Mutating a minibinder against the ribosomal silencing factor RsfS

The target is bacterial RsfS: MNNLDIAKAIGKAAQDKKASRLVIQDLRNRSDICDYQVVCSASSDRQTQAICSSIEEYLKKNLQVRPIAIEGKQTGHWILIDYGSVIVHVFLEEIRDYYALEDLWSDADLVHLED

The starting design is a 70-residue minibinder: SFEFDPSNMTSEEIAQRFAEIIKEAKKEKDPEKIKEIIKALKKLLKEAPKYMGPEWIKHASLLLEALASQ

A model of the two together, with the target as the first chain:
Amino acid sequence: MNNLDIAKAIGKAAQDKKASRLVIQDLRNRSDICDYQVVCSASSDRQTQAICSSIEEYLKKNLQVRPIAIEGKQTGHWILIDYGSVIVHVFLEEIRDYYALEDLWSDADLVHLED
Amino acid sequence: SFEFDPSNMTSEEIAQRFAEIIKEAKKEKDPEKIKEIIKALKKLLKEAPKYMGPEWIKHASLLLEALASQ
């Protein structure tokens, strides 16, 4: 199982829970820390938590992959999910807009989900 | 220079403060001030394991790496 397959599965699971502005950035040529970064958002903390659970369940069921760590799920304001070489951020929409951290990699190649 | 005291903050508060410093650094045009901010953030990351879990440290390191490469 390669890290691109993991990043795409994360994106699919996030879309199943109606995540907003899903972006998958290819960082293989820009970082020694991770290969892919997935960023998405939702309008409520309950929805961010549901997206996180969807990602966990989908990857466990379909890829037999579990996260190394999850942080911020209890509040649901900014959830970070560590899948090793794939890092996932699930933000409240307003928090994502305020920090705009993905702009640090604005020139990174984007991974597009099929259909 | 940027300073804050993590000893009385939660892990989430520290992560948010780090993100705030990065957000302000993105606006900075003076390369010498950017270098000062990066130096301060590297010092904070050396102390970070006392206050933050490894997943936030990985995230913070990723952000700092990106800022330093600009």
């Amino acid at each position: 199982m390669n890290n691109l397959d993991i990043a795409k599965a994360i994106g699919k699971a996030a879309q199943d829970k109606k995540a907003s502005r899903l972006v998958i950035q290819d960082l293989r040529n820009r970082s020694d820390i991770c290969d892919y970064q997935v960023v998405c958002s939702a309008s409520s903390d309950r929805q961010t938590q549901a997206i996180c659970s969807s990602i966990e369940e989908y990857l466990k069921k379909n890829l037999q992959v579990r996260p190394i760590a999850i942080e911020g799920k209890q509040t649901g304001h900014w959830i970070l999910i560590d899948y090793g070489s794939v890092i996932v951020h699930v933000f409240l929409e307003e928090i994502r807009d305020y920090y705009a951290l993905e702009d640090l990699w604005s020139d990174a190649d984007l991974v597009h989900l099929e259909d | 220079s940027f300073e804050f005291d993590p000893s009385n903050m939660t892990s989430e508060e520290i992560a948010q403060r780090f993100a705030e410093i990065i957000k302000e650094a993105k606006k900075e045009k003076d390369p010498e001030k950017i270098k000062e901010i990066i130096k301060a953030l590297k010092k904070l990351l050396k102390e970070a394991p006392k206050y933050m879990g490894p997943e936030w440290i990985k995230h913070a390191s990723l952000l700092l790496e990106a800022l330093a490469s600009q």

The site on RsfS spans strands bearing Glu71, Trp78, Leu80, Asp82 and His89, helical turns bearing Tyr98, Tyr99, Leu101 and Leu104, and loops bearing Ile33 and Trp105. The binder meets it with helices 1 and 3. All structures and binding outcomes here are computed rather than measured. Each mutant is compared with the reference, the best design so far.

1. This mutant changes Glu12 to Lys and Ala19 to Ser in helix 1, and Leu62 to Ile in helix 3. Glu12 hydrogen-bonds to target Thr75, Ala19 lies against target Trp78 and Tyr99, and Leu62 nestles among target Leu27, Ile33, Cys34 and Trp105. Under these mutations, predicted affinity goes down. No reliable complex emerges, so the cause is uncertain, though serine's hydroxyl and isoleucine's different branching may fit these nonpolar surfaces poorly.

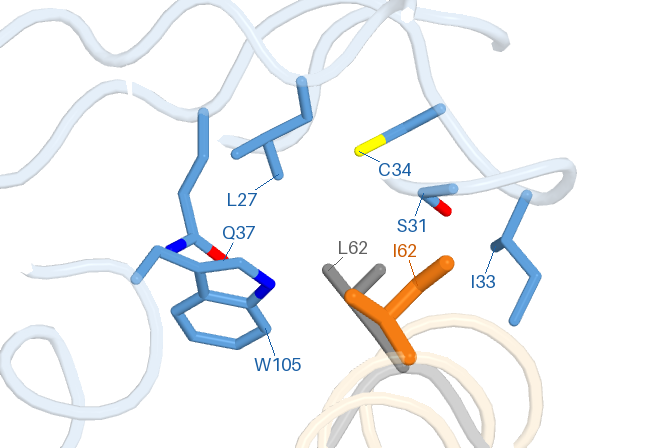
Leu62 to Ile, overlaid on the reference pose, with the old side chain gray, the new one orange, and target residues including Ile33, Cys34 and Trp105 blue. In every panel, a dashed line is a polar contact in that particular model; the text counts only contacts that most of the models share.

2. Next come Lys23 to Val, Lys58 to His and Gln70 to Ile. Lys23 rests on target Tyr98 and Tyr99, and the terminal Gln70 grazes target Leu104. Lys58 lies along target Ile33 and Ile87, with a salt bridge to target Asp82 and a hydrogen bond to the backbone of target Gly84. Engineered into the reference, the mutations loosen predicted binding. The binder cannot be placed with confidence, and losing the lysine's charge pairing is one plausible cause.

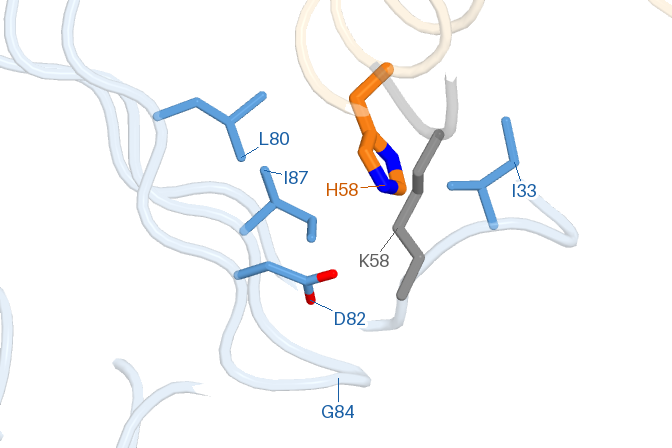
Lys58 to His, with target Ile33, Asp82, Gly84 and Ile87.

3. Ile22, which touches target Leu101 from helix 1, becomes Asp. This swap in the binder weakens predicted binding. The model settles on no dependable arrangement, perhaps because a carboxylate beside leucine gives up water without gaining a polar partner.

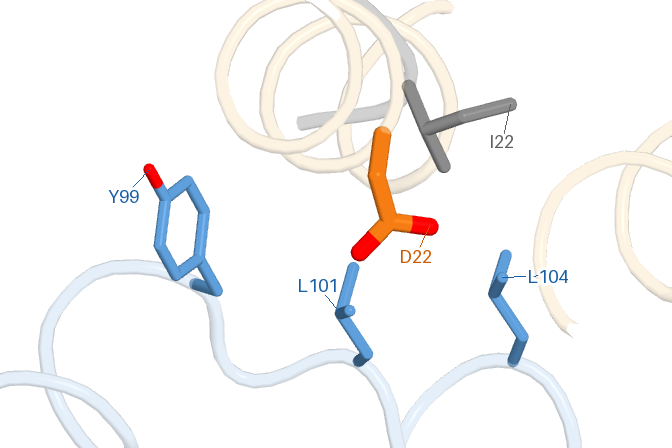
Ile22 to Asp, overlaid on the reference pose, with target Tyr99, Leu101 and Leu104.

4. Helix 3 takes Glu55 to Met, Leu62 to Ala and Leu63 to Val. Glu55 sits against target Ala69, Leu80 and the like-charged Glu71 and Asp82. Leu62 covers the patch around target Ile33, and Leu63 meets target Leu101 and Trp105. In the prediction, this mutant looks like a step backward. Its placement is uncertain, but shortening both leucines probably removes useful hydrophobic contact.

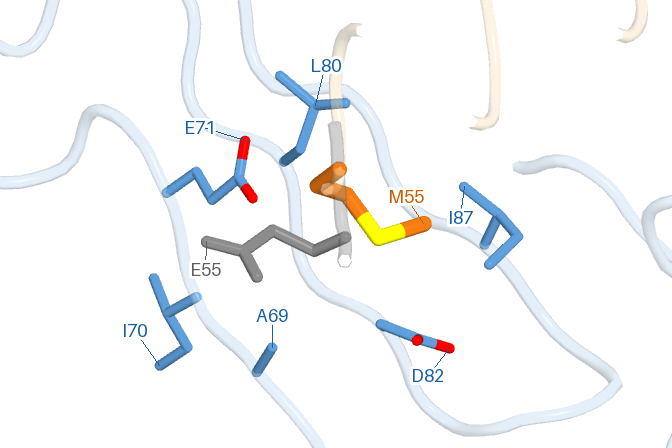
Glu55 to Met, with target Ala69, Glu71, Leu80 and Asp82.

5. Glu65 to Asp shortens an acid on helix 3 that hydrogen-bonds to target Ser31 and the backbone of target Asp32, close to that residue's negative charge. Under this mutation, predicted affinity holds about steady, and the reference stays. Asp65 loses those bonds and only brushes target Ile33, which suggests that they contribute little or are offset by charge repulsion.

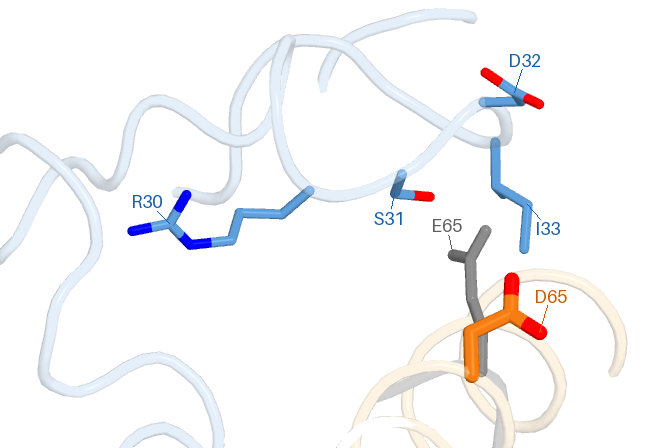
Glu65 to Asp, with target Ser31, Asp32 and Ile33.

6. This mutant combines Gln16 to Val, Glu20 to Pro and Leu62 to Met. In helix 1, the Gln16 backbone hydrogen-bonds to target Tyr99, and Glu20 bonds to and leans on target Tyr98. Leu62 contacts the target's Ile33 and Trp105 patch. Built into the reference, the mutations loosen modelled binding. No trustworthy complex results. Proline is a natural suspect, since it lacks the amide hydrogen that a helix needs.

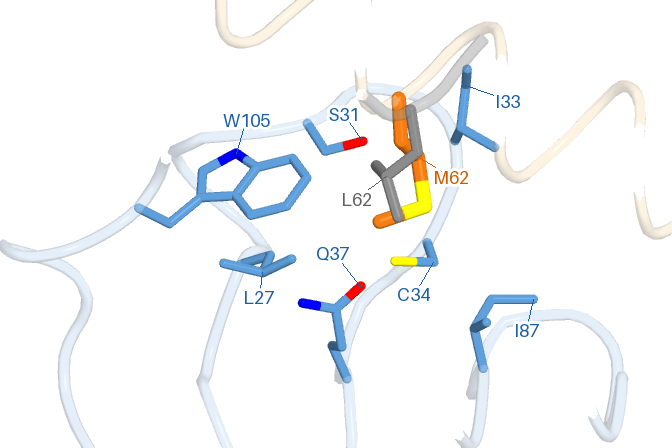
Leu62 to Met, with target Leu27, Ile33, Cys34 and Trp105.

7. Ile22 to Tyr puts an aromatic ring where isoleucine touches target Leu101. This enlargement weakens predicted binding. Without a reliable bound structure, the most one can infer is that the ring is hard to accommodate in the starting sequence.

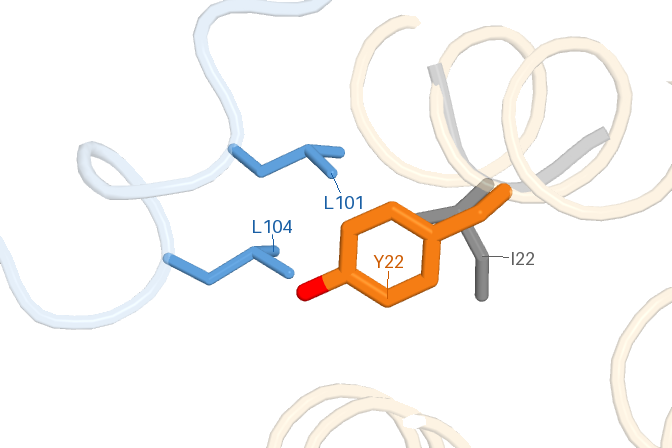
Ile22 to Tyr, overlaid on the reference pose, with target Leu101 and Leu104.

8. His59 to Leu changes a helix 3 residue lying on target Trp78, Leu80 and His89. As computed, the mutant looks like an improvement, and it becomes the reference. Leu59 keeps the same neighbours, while binder Gln16 gains contact with target Trp78. Leucine likely suits this largely hydrophobic face because it covers it without burying polar nitrogens.

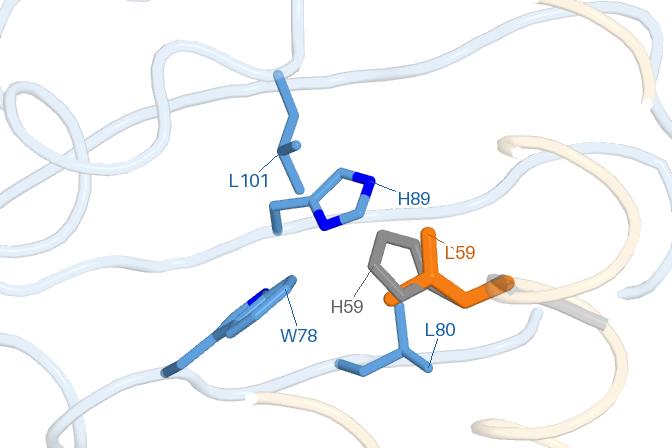
His59 to Leu, with target Trp78, Leu80 and His89.

9. Leu63 to Lys places a charge where leucine meets target Leu101 and Trp105. Under this mutation, predicted affinity drops sharply. The binder no longer has a well-defined placement, probably because burying an ammonium group between nonpolar side chains is costly.

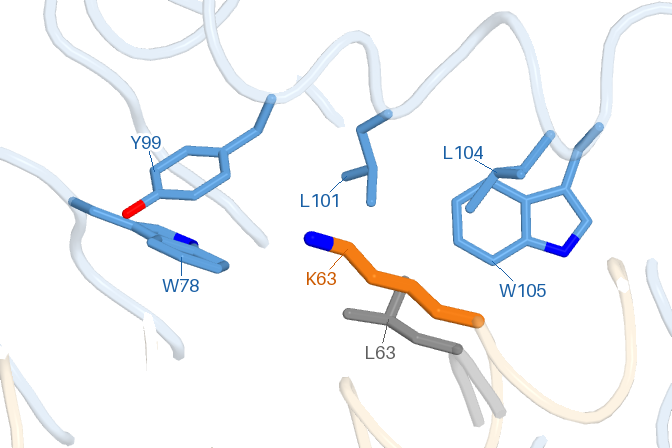
Leu63 to Lys, with target Leu101, Leu104 and Trp105.

10. Here the mutations are Glu12 to Gln, Gln16 to Val and Glu65 to His. The old residues contact target Thr75, Trp78 and the loop from Ser31 to Ile33, respectively. Introduced into the reference, the mutations loosen computed binding. Gln12 now bonds to the backbone of target Trp78, Val16 stays against that tryptophan, and His65 only skims target Arg30. Binder Glu20 also loses its hold on target Tyr98, which may contribute to the decline.

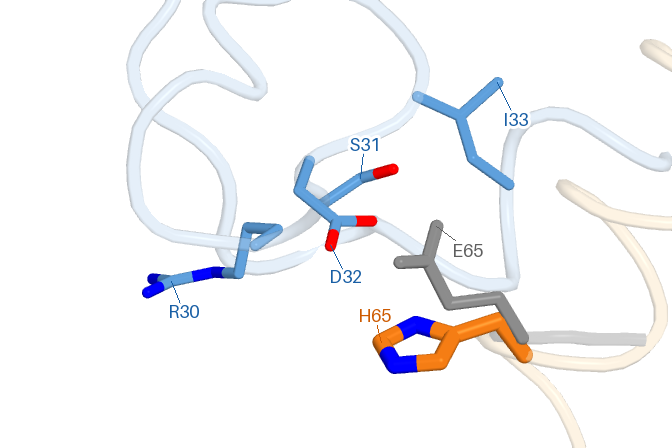
Glu65 to His, with target Arg30, Ser31, Asp32 and Ile33.

11. This mutant carries Ala19 to Glu, Ser61 to Ile and Leu63 to Ile. Ala19 is tucked against target Trp78, Tyr99 and Leu101, Ser61 grazes target Ile33, and Leu63 contacts target Leu101 and Trp105. The combination greatly weakens predicted binding. Glu19 hydrogen-bonds to target Tyr99 but loses its other neighbours, Ile61 settles on target Ile33, and Ile63 trades target Leu101 for Leu104. Binder Glu12 and Glu20 lose their hydrogen bonds, so a large, charged residue at 19 may be displacing helix 1.

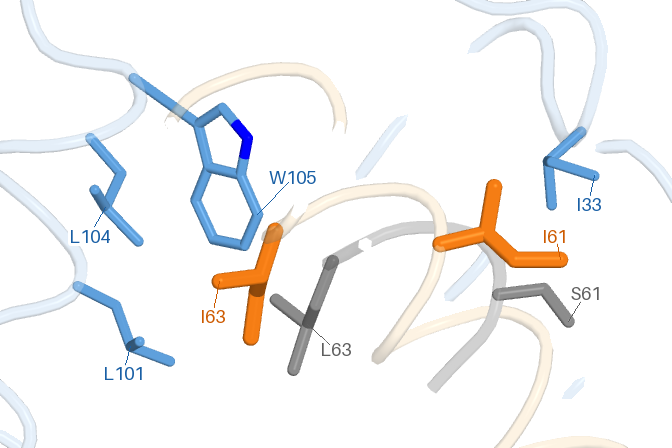
Leu63 to Ile and Ser61 to Ile, with target Ile33, Leu101, Leu104 and Trp105.

12. Ile22 to Tyr is now joined by Glu55 to Gly and Leu64 to Phe. In this reference, Ile22 touches target Leu104, Glu55 lies against target Ala69, Glu71 and Leu80, and Leu64 has no lasting target contact. The mutant looks like a large predicted improvement and becomes the reference. Tyr22 contacts target Leu101 and Leu104 and hydrogen-bonds to the backbone of target Ala100. The backbones of binder Gly55 and Trp56 bond to target Glu71, while Phe64 stays off the interface. Removing the acid at 55 plausibly relieves repulsion and lets the helix approach. That might also help accommodate the tyrosine that fared worse alone, but no mutation can be credited separately.

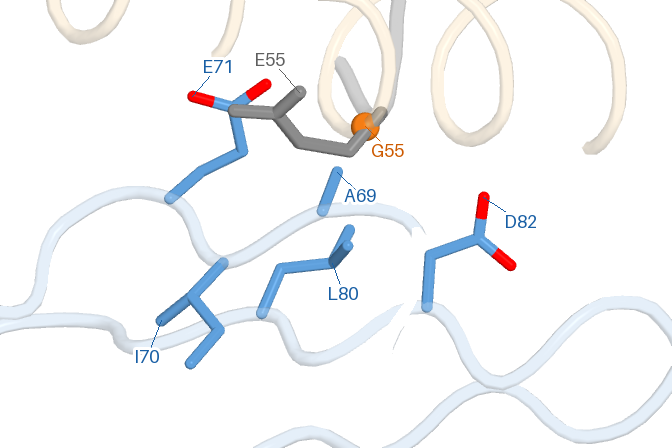
Glu55 to Gly, with target Ala69, Glu71, Leu80 and Asp82.

13. Helix 3 receives Ser61 to Ala, Glu65 to His and Leu67 to Tyr. Ser61 brushes target Ile33, Glu65 bonds to the target loop beside acidic Asp32, and Leu67 makes no consistent contact. Under these mutations, predicted affinity goes up, and all three are carried forward. His65 rests on target Ile33, Ala61 still only brushes it, and Tyr67 remains off the target. Binder Lys26 gains hydrogen bonds to the backbone of target Tyr99 and Ala100. Reduced repulsion and alanine's preference for helices may help, although His65 also appeared in the poorer mutant 10.

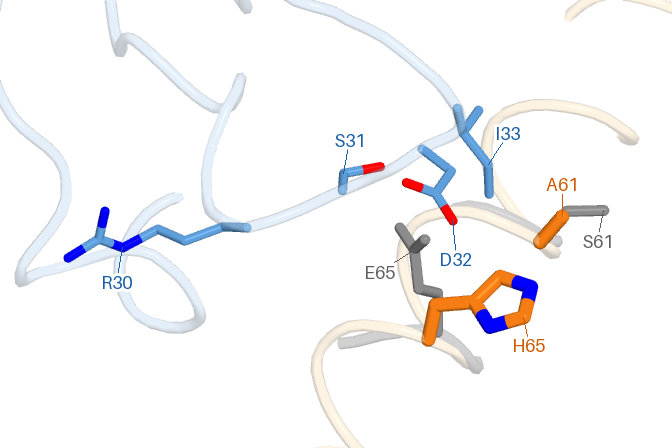
Glu65 to His and Ser61 to Ala, with target Ser31, Asp32 and Ile33.

14. Trp56 to Phe shrinks a helix 3 ring that lies across target Glu71, Trp78 and Leu80. Engineered into the reference, the mutation loosens predicted binding severely. Phe56 retains those neighbours and the backbone bond, so the local contacts do not explain the loss. The broader indole may cover the surface better. Farther away, binder Lys26 loses its salt bridge to target Asp103 and its bond to target Tyr99.

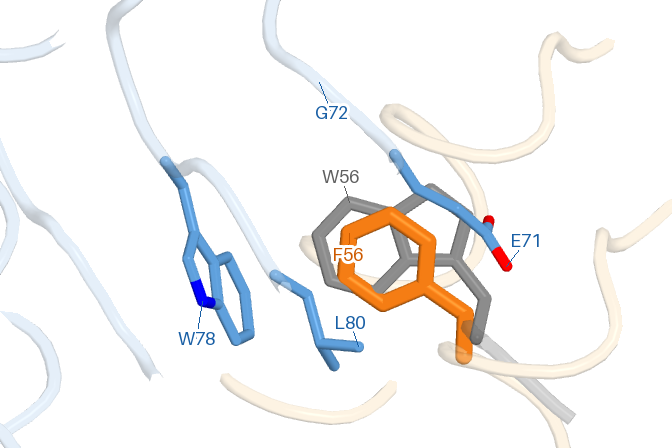
Trp56 to Phe, with target Glu71, Trp78 and Leu80.

15. This mutant has Glu20 to Ile, Lys23 to Leu and Gly53 to Ser. Glu20 hydrogen-bonds to target Tyr98, Lys23 leans on the same residue, and Gly53, in a loop, just reaches target Glu71. These changes greatly weaken modelled binding. Leu23 lies on target Tyr98 and Tyr99, Ile20 scarcely meets them, and Ser53 bonds to target Glu71. The gains apparently cannot repay the lost Glu20 bond and the release of binder Lys26 from target Tyr99, Ala100 and Asp103.

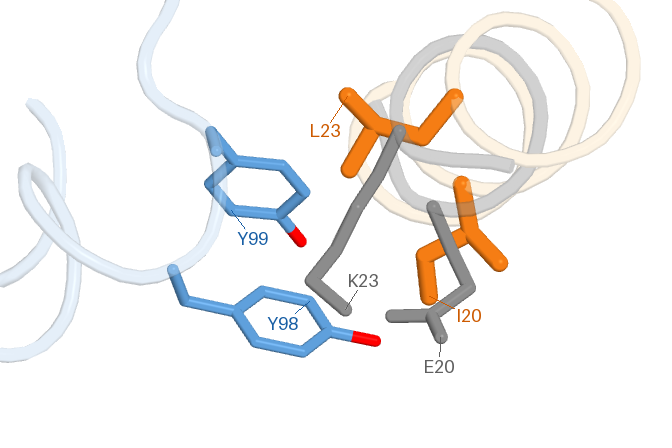
Lys23 to Leu and Glu20 to Ile, with target Tyr98 and Tyr99.

16. The mutations are Glu12 to Leu, Glu20 to Gly and Leu59 to Lys. The glutamates bond to target Thr75 and Tyr98, respectively, and Leu59 covers target Trp78, Leu80 and His89. In the prediction, this mutant looks like a long step backward. No convincing complex forms. A charge on that hydrophobic face is a likely cause, though losing the glutamates may also matter.

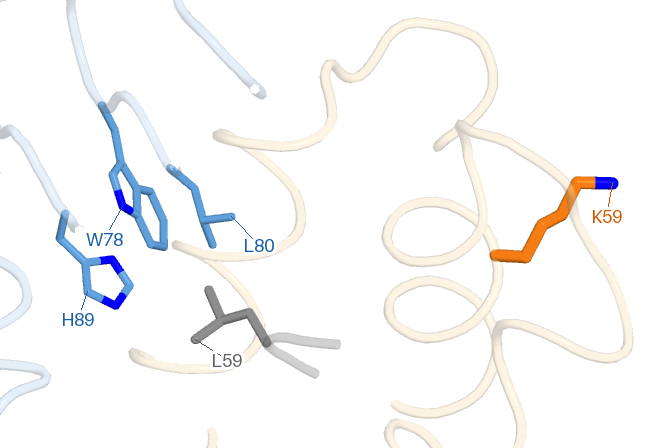
Leu59 to Lys, overlaid on the reference pose, with target Trp78, Leu80 and His89.

17. Helix 1 takes Gln16 to Met, Lys23 to Gly and Lys26 to Tyr. Gln16 lightly touches target Trp78 and Tyr99, and Lys23 rests on target Tyr98. Lys26 pairs with target Asp103 and bonds to the backbone of target Tyr99 and Ala100. Under these mutations, predicted affinity falls steeply. Met16 settles against target Trp78, but Tyr26 only grazes target Asp103 and Leu104, and binder positions 20 and 23 both lose target Tyr98. The loss of this network probably outweighs the methionine's contact.

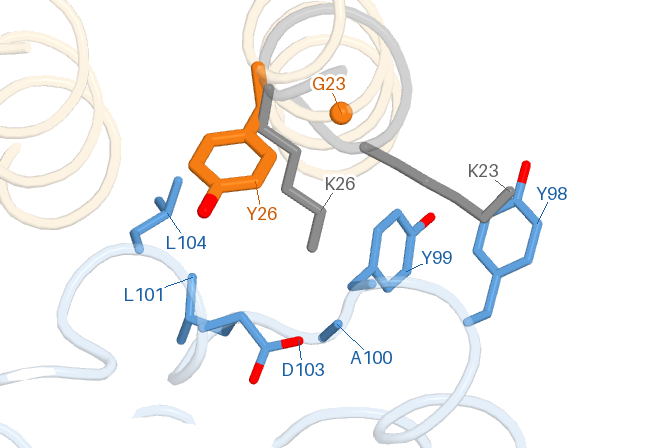
Lys26 to Tyr and Lys23 to Gly, with target Tyr98, Tyr99, Ala100 and Asp103.

The best design is mutant 13, which is predicted to bind far better than the start. It carries Ile22 to Tyr, Glu55 to Gly, His59 to Leu, Ser61 to Ala, Leu64 to Phe, Glu65 to His and Leu67 to Tyr.

Its sequence is: SFEFDPSNMTSEEIAQRFAEIYKEAKKEKDPEKIKEIIKALKKLLKEAPKYMGPGWIKLAALLFHAYASQ

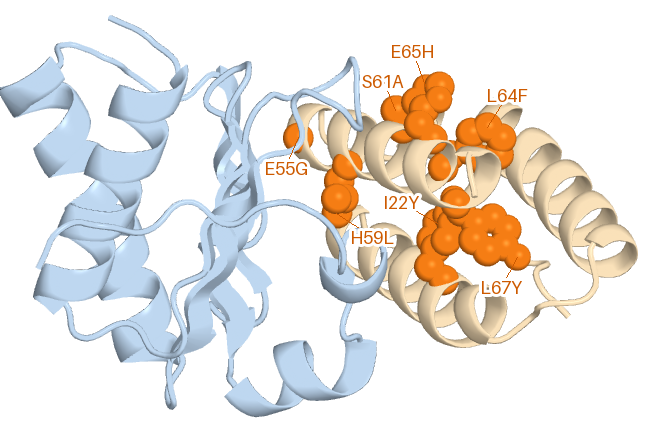
The final complex, with the target pale blue, the binder pale orange, and side chains that differ from the start as orange spheres.

Against RsfS, the predictions favor a hydrophobic face on binder helix 3, with Trp56 and Leu59 over target Trp78 and Leu80, and Leu62 and Leu63 against target Trp105. Single mutations support tryptophan over phenylalanine at 56, leucine over histidine at 59, and leucine over lysine at 63. Combined mutations suggest glycine at 55 and a nonacidic residue at 65, beside target Glu71 and Asp32, respectively.

On helix 1, the predictions favor a small Ala19 against the target's aromatic rings, Glu20 and Lys23 on target Tyr98, and Lys26 reaching target Asp103 and the nearby backbone, though this evidence also comes from combinations. Binder position 22 takes isoleucine or, depending on the surrounding sequence, tyrosine. The changes to avoid appear to be charges at binder positions 19, 22, 59 and 63, a smaller ring at 56, proline within helix 1, and trading that helix's polar contacts for hydrophobic ones.